Antibody edits at a helical face of the RelE toxin

The surface covered by this antibody Fv was a helical face of the bacterial addiction module toxin RelE, together with nearby loops. It mixed aromatic and aliphatic side chains with acidic and basic ones. All structures and binding changes described here were predicted by computation, and none was observed in an experiment.

Target sequence: MKLIFDPRAEKFLDKIRDKERTKVFEYILLFEEYGFELDNRYLKKVTKNIWELRPKNIRLFFIKRATNYLIVHAMYKKSQKITKKTLKLLEKRIKSYL

Starting antibody: VH: QVQLVESGAEVKKPGSSVKVSCKASGGTFSMYALSWVRQAPGRGLEWMGRFIPRYGTANYAQNFPGRVTITADKSTSTVYMELRSLTSDDTAVYYCARISIPFVLGVWGQGTMVTVSS VL: AIRMTQSPSTLSASVGDRVTITCRASQTIDNYLAWYQQKPGKAPKLLIYDSSKLHSGVPSRFSGSGSGTEFTLTISSLQPDDFATYYCQQLDDDDEFTFGQGTRLEIK

Folding the sequences together gives this model.
């Protein structure tokens, strides 16, 4: 299984610190190796179709698409719970791929 | 079946540099993340940094400000650690290790002795 | 960086003894802790990950516990092969993955 990036999520990764980007990539390797066997420290379900990887203070939201997984959005964690604003953004971006 | 084989022992003069290699086999190199760890004679383990060959990204320990560079050659599945501005305090065995689930060092190279003496 | 402190620095025990080594973190690391065994002249070997999970091929006499800032490695019935130095390592800090200073286990 492989995670690929929406261009806007990739642009976020270009702006973060090197240490943060390395942690993000480690989590991507973890998911590609272990998939949904990862526990809540690494991987959490957001909705029926949306998952998040949790590298420290960064969140990577992804969906399944064909044989791959697509990271539709990346952001710094803003609060303990995902906001309605973020959910609306995710839904809008996912629509553009369906 | 992942194996890490390091380069041979080296003797260096103060002020010079050393570059230790770590050749990986038995797995998919693009899935590797690696750390370098050193150990001075009779002393404990010291984490030096980590590197992800697929993405070309590294983090380095603060105790080595500007002195360590980790690189890779994908065509030979080899990772390199270069330590510059050597002093006698850098005399140590240098290990490469593969980061496994969850970020622990599950596979280790045999170690490379680097001796820094005048 | 997160400082890891092990105790004791050296431990002498007899075959068959129950042995406990502790590791203390300068701040919470949840359960992001590993234990390694190192014999003279050899690379370290992973024993325990996630504070308490036994790595494949490690004898069941080894166990780990703890979370937050205090962690233990226990050997329930010491064997001659267990003479070694043991290290904990924290894996929570983005900046570096520091080791404890080590505990040398000597068999009487």
């Amino acid at each position: 299984m492989k995670l690929i990036f929406d261009p806007r999520a990739e642009k976020f990764l270009d702006k973060i610190r090197d240490k943060e980007r390395t942690k993000v990539f480690e989590y991507i390797l973890l998911f590609e190796e272990y998939g949904f066997e990862l526990d809540n420290r690494y991987l959490k379900k957001v909705t029926k179709n949306i998952w998040e990887l949790r590298p420290k203070n960064i969140r990577l939201f992804f969906i399944k698409r064909a044989t791959n997984y697509l990271i539709v959005h990346a952001m710094y964690k803003k609060s303990q719970k995902i906001t309605k604003k973020t959910l609306k953004l995710l839904e809008k971006r996912i629509k553009s791929y369906l | 079946q992942v194996q890490l084989v390091e380069s041979g022992a080296e003797v260096k003069k103060p002020g010079s540099s050393v570059k230790v290699s770590c050749k990986a086999s038995g797995g998919t190199f693009s899935m590797y993340a690696l750390s370098w760890v050193r150990q001075a004679p009779g002393r404990g383990l010291e984490w030096m940094g980590r590197f992800i060959p697929r993405y070309g990204t590294a983090n380095y320990a603060q105790n080595f400000p500007g002195r360590v560079t980790i690189t890779a050659d994908k065509s030979t599945s080899t990772v390199y650690m270069e330590l510059r501005s050597l002093t006698s305090d850098d005399t140590a065995v240098y290990y490469c290790a593969r980061i496994s689930i969850p970020f622990v060092l599950g596979v280790w190279g045999q170690g490379t002795m680097v001796t820094v003496s005048s | 960086a997160i400082r890891m402190t092990q105790s004791p620095s050296t431990l002498s025990a007899s075959v068959g003894d129950r042995v406990t080594i502790t590791c203390r973190a300068s701040q919470t690391i949840d359960n992001y802790l590993a234990w390694y065994q190192q014999k003279p002249g050899k690379a370290p070997k992973l024993l325990i990950y996630d504070s308490s999970k036994l790595h494949s091929g490690v004898p069941s006499r080894f166990s780990g516990s703890g979370s937050g800032t205090e962690f233990t490695l226990t050997i329930s019935s010491l064997q001659p092969d267990d003479f070694a130095t043991y290290y904990c390592q924290q894996l929570d800090d983005d900046d570096e993955f520091t080791f404890g200073q080590g505990t040398r286990l000597e068999i009487k």

H: and L: mark the antibody's heavy and light chains, and residues without a prefix belong to the target. Numbering is sequential along each chain and follows no antibody scheme. Each design was built on the best design so far and compared with it.

The first design made the edit H:R50G in CDR-H2, where the arginine formed a salt bridge with Glu26 and lay near the like-charged Lys23. Much weaker binding was computed, and the edit was dropped. The antibody could no longer be placed reliably, so the loss of a partner for Glu26 was only a plausible cause.

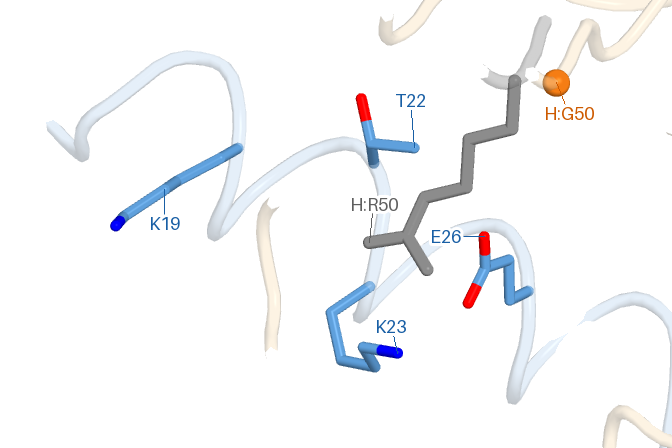
H:R50G beside Lys19, Thr22, Lys23 and Glu26, with the old side chain gray, the new one orange and target residues blue. In every panel, a dashed line is a polar contact in that particular model; the text follows the consensus of the predictions, so the two can differ.

L:F97V replaced a CDR-L3 phenylalanine that grazed Lys23. The predicted affinity roughly equaled that of the starting antibody, which was retained. Valine made no lasting contact and nearby salt bridges shifted, suggesting that the ring contributed little.

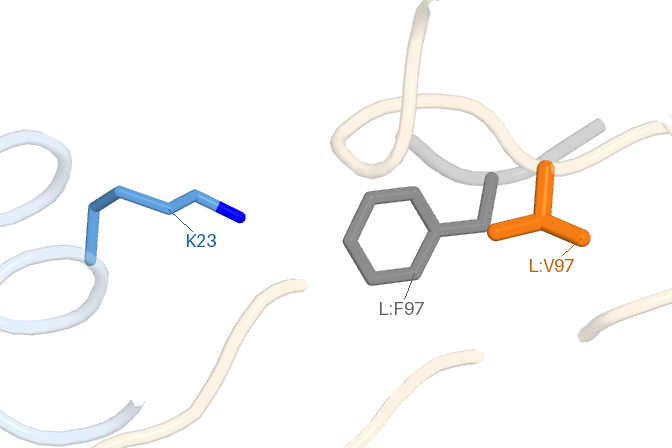
L:F97V beside target Lys23.

L:Y32R changed a CDR-L1 tyrosine that rested against Arg41. For this binder, the edit was predicted to help binding, and it was carried forward. The new arginine lay near Lys56, another positive charge, so its contacts did not explain the gain.

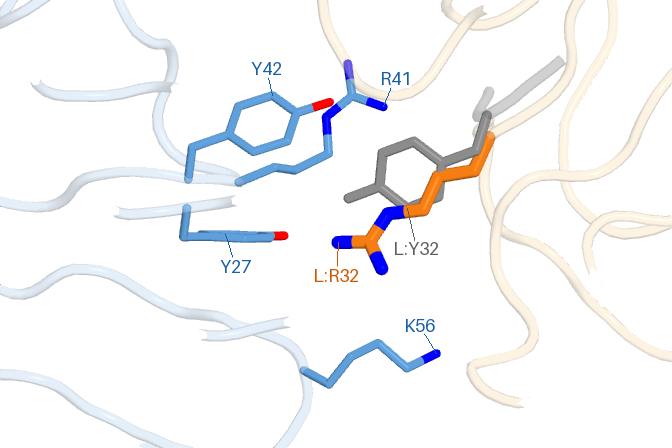
L:Y32R with Tyr27, Arg41, Tyr42 and Lys56.

H:R54Y and H:R98D came together. H:Arg54 in CDR-H2 had touched Leu29 and paired with Glu32, while H:Arg98 in CDR-H3 had paired with Glu33. Introduced into the binder, the edits severely compromised predicted affinity and were discarded. No dependable structure emerged. Removing two positive charges and adding an acid probably suited these glutamates poorly, though neither edit was isolated.

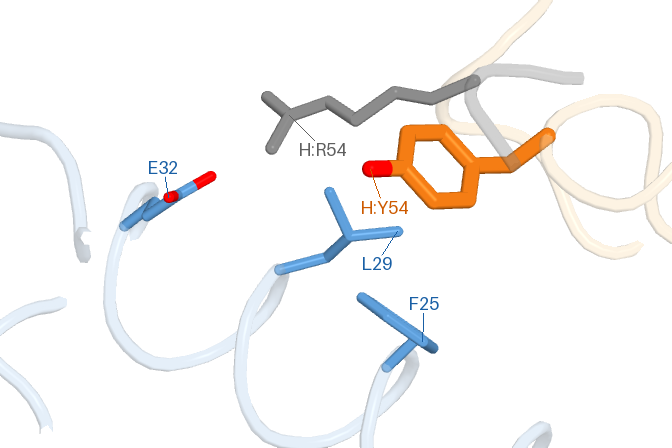
H:R54Y with Phe25, Leu29 and Glu32.

H:A33I enlarged a CDR-H1 alanine that had no stable contact with the target. Tighter binding was computed, and the edit was kept. Isoleucine reached Glu26 and Leu29, and H:Ile101 gained a backbone hydrogen bond to Tyr34. The branched side chain likely filled spare room against the helix and buried more nonpolar surface.

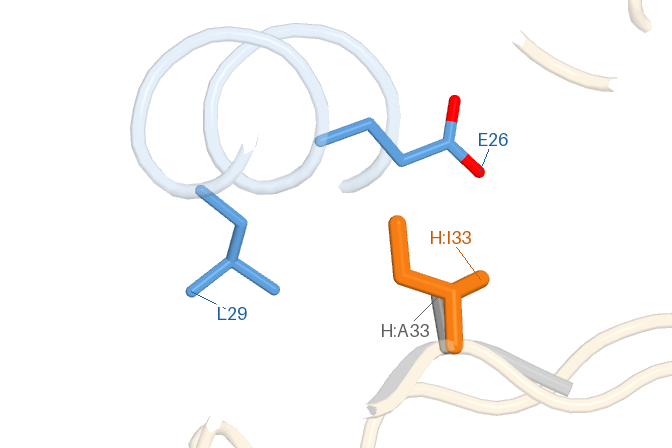
H:A33I beside Glu26 and Leu29.

H:Y55R replaced a CDR-H2 tyrosine lying against Phe25 and Leu29. The modelled affinity trailed far behind that of the best design so far, and tyrosine stayed. Arginine still touched Phe25 but lost Leu29 and approached Arg21, while CDR-L3 contacts rearranged. Poorer hydrophobic cover and charge repulsion were the likely costs.

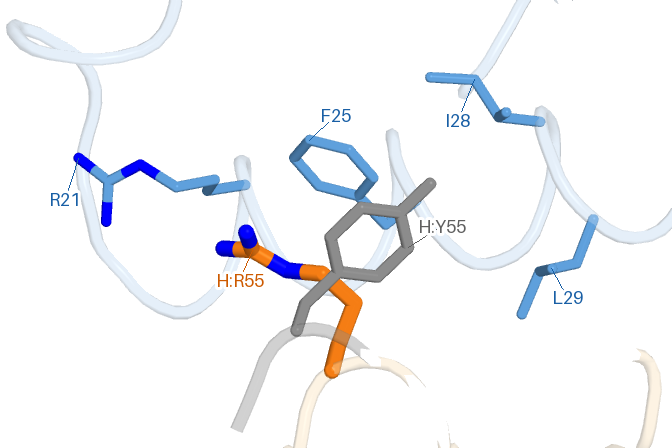
H:Y55R with Arg21, Phe25, Ile28 and Leu29.

H:R50Q changed the arginine that paired with Glu26 near Lys23. The edit was predicted to be about neutral for binding and was not adopted. Glutamine hydrogen-bonded to Glu26, H:Phe103 lost its contact with that residue, and CDR-L3 gained polar contacts. Taken with the glycine result, this suggested that a polar side chain reaching Glu26 could serve without a charge.

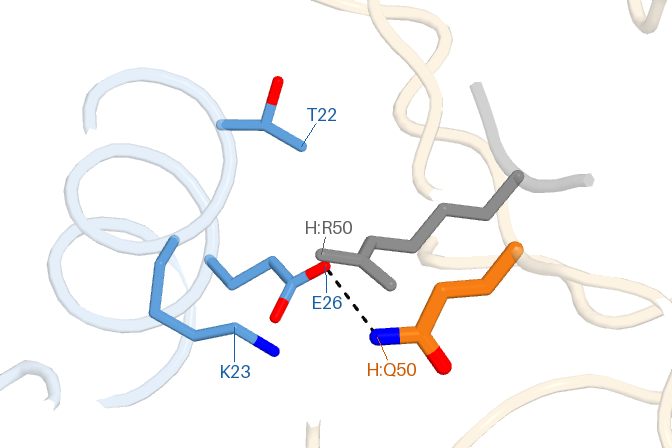
H:R50Q with Thr22, Lys23 and Glu26.

The next design combined H:T57A in CDR-H2, where threonine touched Phe25, with L:F97T, where phenylalanine had no persistent contact. Together they gave a greatly improved predicted affinity, and both were carried forward. Alanine sat against Thr22 as well as Phe25, while L:Thr97 stayed clear of the target. L:Asp95 lost its salt bridge to Lys19 and neared Glu26. The small alanine may have let the loop settle closer, but the contacts did not explain so large a gain or show which edit supplied it.

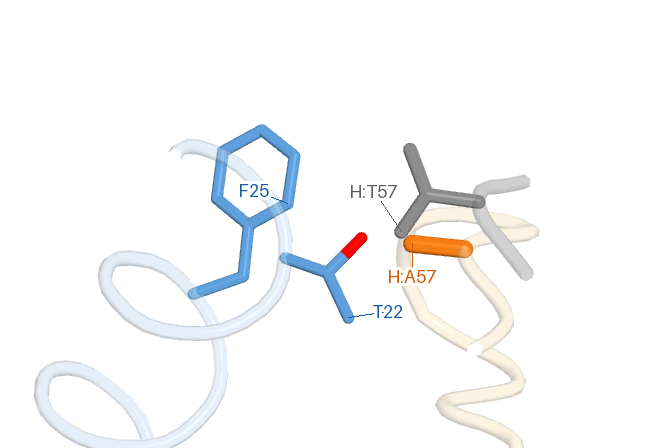
H:T57A beside Thr22 and Phe25.

H:I99V shortened a CDR-H3 residue with no regular target contact. Binding was computed to be essentially unaltered, and isoleucine was retained. Valine also stayed off the target, which probably explained the tolerance, although L:Arg32 stopped resting against Arg41.

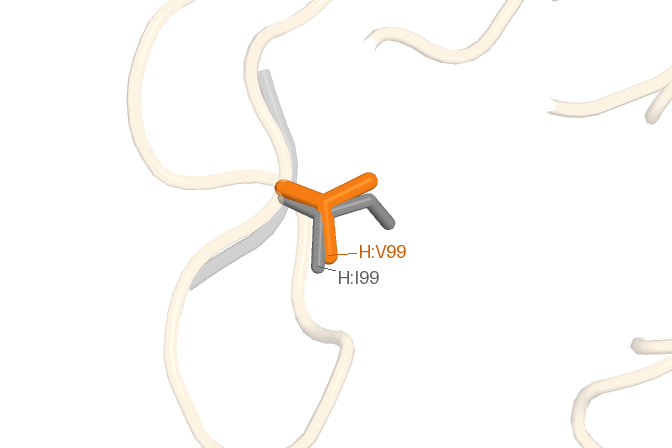
H:I99V, with no target residue near enough to be drawn.

H:N59W and L:D94W replaced a CDR-H2 asparagine that brushed Lys19 and a CDR-L3 aspartate that formed salt bridges with Lys23 and Lys56. Predicted affinity fell far below that of the best design so far, and both were dropped. H:Trp59 lay against Lys19, while L:Trp94 only skimmed Lys23 and Glu26. The lost charge pairs were a likely cause, though the bulk of either tryptophan could have contributed.

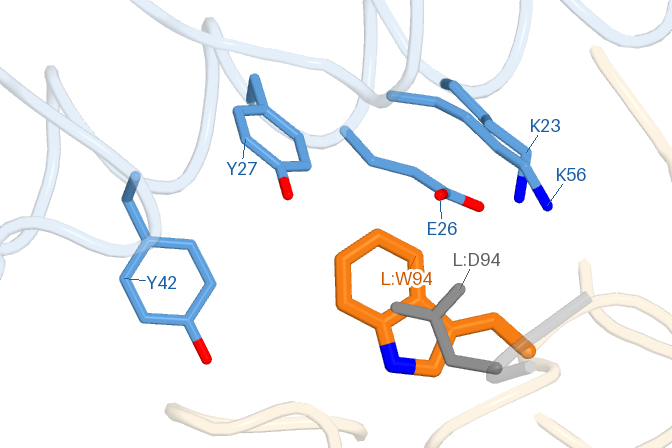
L:D94W with Lys23, Glu26, Tyr27, Tyr42 and Lys56.

L:D92Y changed another CDR-L3 aspartate, then in only marginal contact with Lys56. It was modelled as roughly neutral for binding and was not kept. Tyrosine made a backbone hydrogen bond to Arg41, and the acid at this position appeared dispensable.

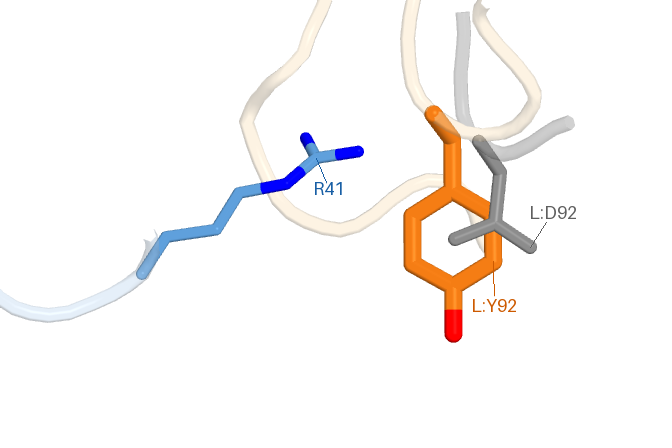
L:D92Y beside target Arg41.

H:A58S in CDR-H2 was paired with L:D95N in CDR-L3. The alanine had grazed Thr22, and the aspartate had touched Lys19 and formed a salt bridge with Lys23 close to Glu26. With both introduced, predicted affinity was about conserved, and neither was adopted. Serine made a backbone hydrogen bond to Thr22, and asparagine hydrogen-bonded to Lys23. These bonds and reduced repulsion from Glu26 may have offset the lost bridge.

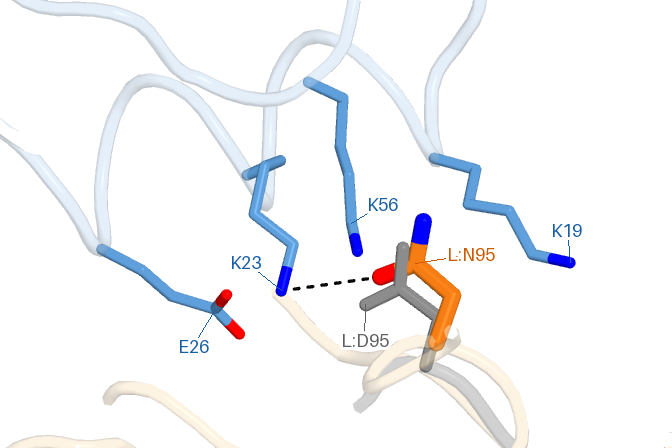
L:D95N with Lys19, Lys23, Glu26 and Lys56.

H:R54K and L:D94N changed the arginine that met Leu29 and Glu32 and the aspartate that bridged Lys23 and Lys56. The computed result was much weaker binding, so both were discarded. Lysine kept the Glu32 salt bridge but lost Leu29, and asparagine merely lay against Lys56. Although both edits were conservative, either the lost packing or the lost negative charge could have been costly.

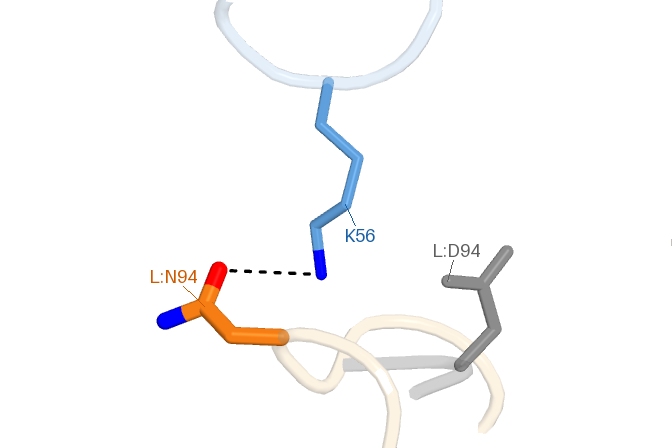
L:D94N beside Lys56, with the old binder laid onto the new pose.

H:Y55W and L:D94Y replaced the tyrosine on Phe25 and Leu29 and the same aspartate between Lys23 and Lys56. The expected affinity trailed that of the best design so far by a wide margin, and neither was kept. Tryptophan held both hydrophobic contacts and added Ile28, while L:Tyr94 touched Lys23 and hydrogen-bonded to Tyr27. The missing salt bridges were again a plausible cause, but tryptophan was never tested alone.

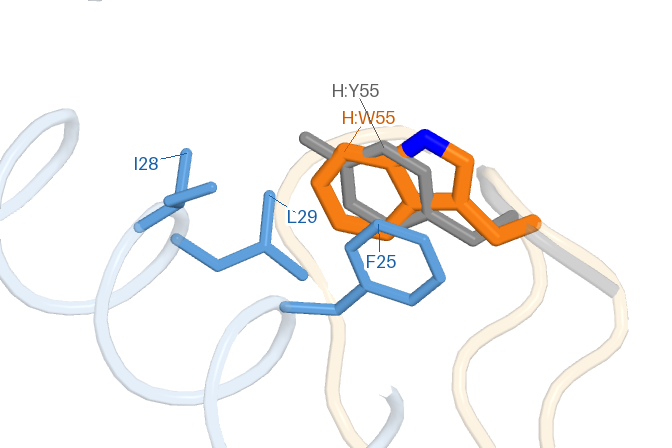
H:Y55W with Phe25, Ile28 and Leu29.

H:S30D changed a CDR-H1 serine at the fringe of Leu29, and H:I52L changed a CDR-H2 isoleucine set against Phe25, Glu26 and Leu29. The pair was predicted to help binding and was carried forward. Both new residues kept the same partners, leaving the gain unexplained by contacts. A better fit of leucine's differently branched shape and a longer-range effect of the new charge were both possible.

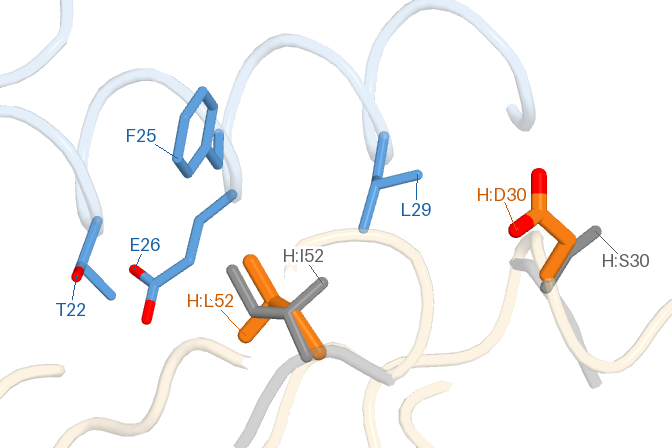
H:I52L and H:S30D with Thr22, Phe25, Glu26 and Leu29.

H:L52Q and H:R54Y replaced that leucine on Phe25, Glu26 and Leu29 and the arginine on Leu29 and Glu32. They left predicted affinity badly compromised and were dropped. Glutamine retained only Leu29, while tyrosine touched Leu29 and hydrogen-bonded to Lys2, with no bridge to Glu32. CDR-H3 also lost contacts with Tyr34. A polar group in a largely nonpolar site and the missing charge pair may both have hurt.

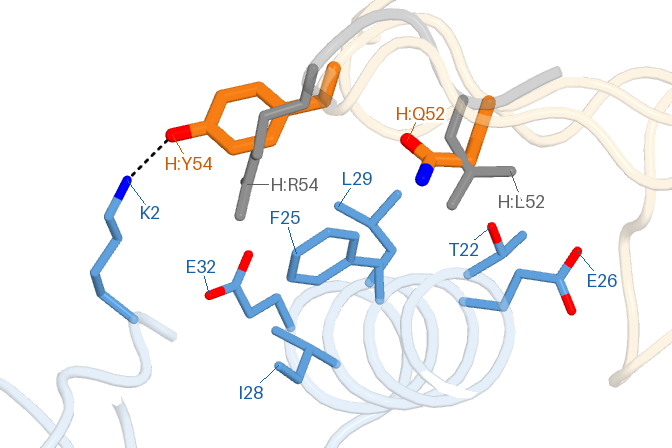
H:L52Q and H:R54Y with Lys2, Phe25, Glu26, Leu29 and Glu32 among the target residues drawn.

H:S100I in CDR-H3 came with L:R32K. The serine had made a backbone hydrogen bond to Tyr34, and the arginine had paired with Asp39 while lying against Arg41. Computed binding was about unchanged, and the edits were not adopted. Isoleucine only brushed Tyr34, and lysine had no lasting contact. H:Ile101 took over packing against Leu30 and Tyr34 from H:Pro102, which may have compensated for the losses.

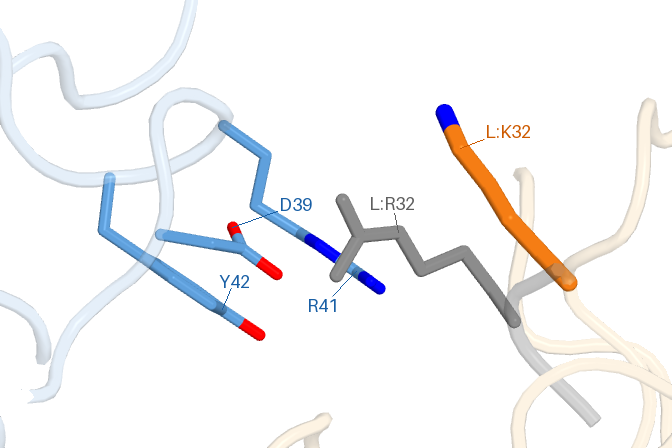
L:R32K with Asp39, Arg41 and Tyr42.

The best design overall carried H:S30D, H:A33I, H:I52L, H:T57A, L:Y32R and L:F97T. It was predicted to bind far better than the starting antibody, with a confidently modelled interface.

Final antibody: VH: QVQLVESGAEVKKPGSSVKVSCKASGGTFDMYILSWVRQAPGRGLEWMGRFLPRYGAANYAQNFPGRVTITADKSTSTVYMELRSLTSDDTAVYYCARISIPFVLGVWGQGTMVTVSS VL: AIRMTQSPSTLSASVGDRVTITCRASQTIDNRLAWYQQKPGKAPKLLIYDSSKLHSGVPSRFSGSGSGTEFTLTISSLQPDDFATYYCQQLDDDDETTFGQGTRLEIK

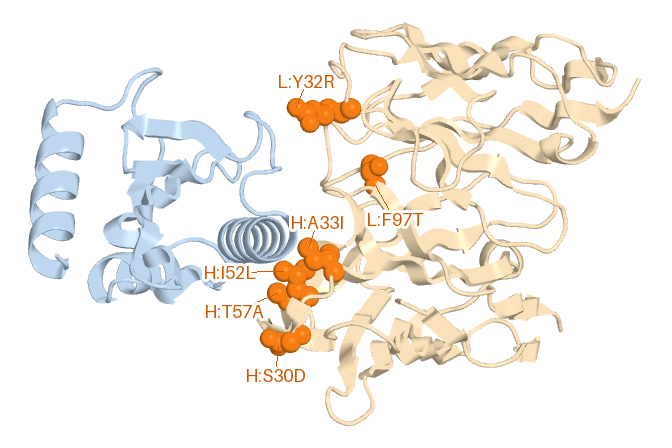
The whole final complex, with the target pale blue, the binder pale orange and side chains that differ from the start as orange spheres.

On this target, the predictions favored nonpolar cover over the helix around Phe25 and Leu29, with isoleucine at H:33, leucine at H:52 and tyrosine at H:55. A small alanine at H:57 sat against Thr22, although it and the leucine were each favored only as part of a pair of edits. H:Pro102 and H:Phe103 together covered Tyr27, Leu30, Tyr34 and Tyr42 but were never varied.

Around that core, the predictions favored complementary polar groups: arginine or glutamine at H:50 for Glu26, arginines at H:54 and H:98 for Glu32 and Glu33, and aspartate at L:94 for Lys23 and Lys56. The evidence for the last three positions came entirely from paired edits. Arginine was preferred to tyrosine at L:32, while L:92, L:95 and H:99 tolerated the changes tried. The predictions argued against glycine at H:50, arginine at H:55, and combinations that gave up H:Arg54 or L:Asp94, even for a similar side chain.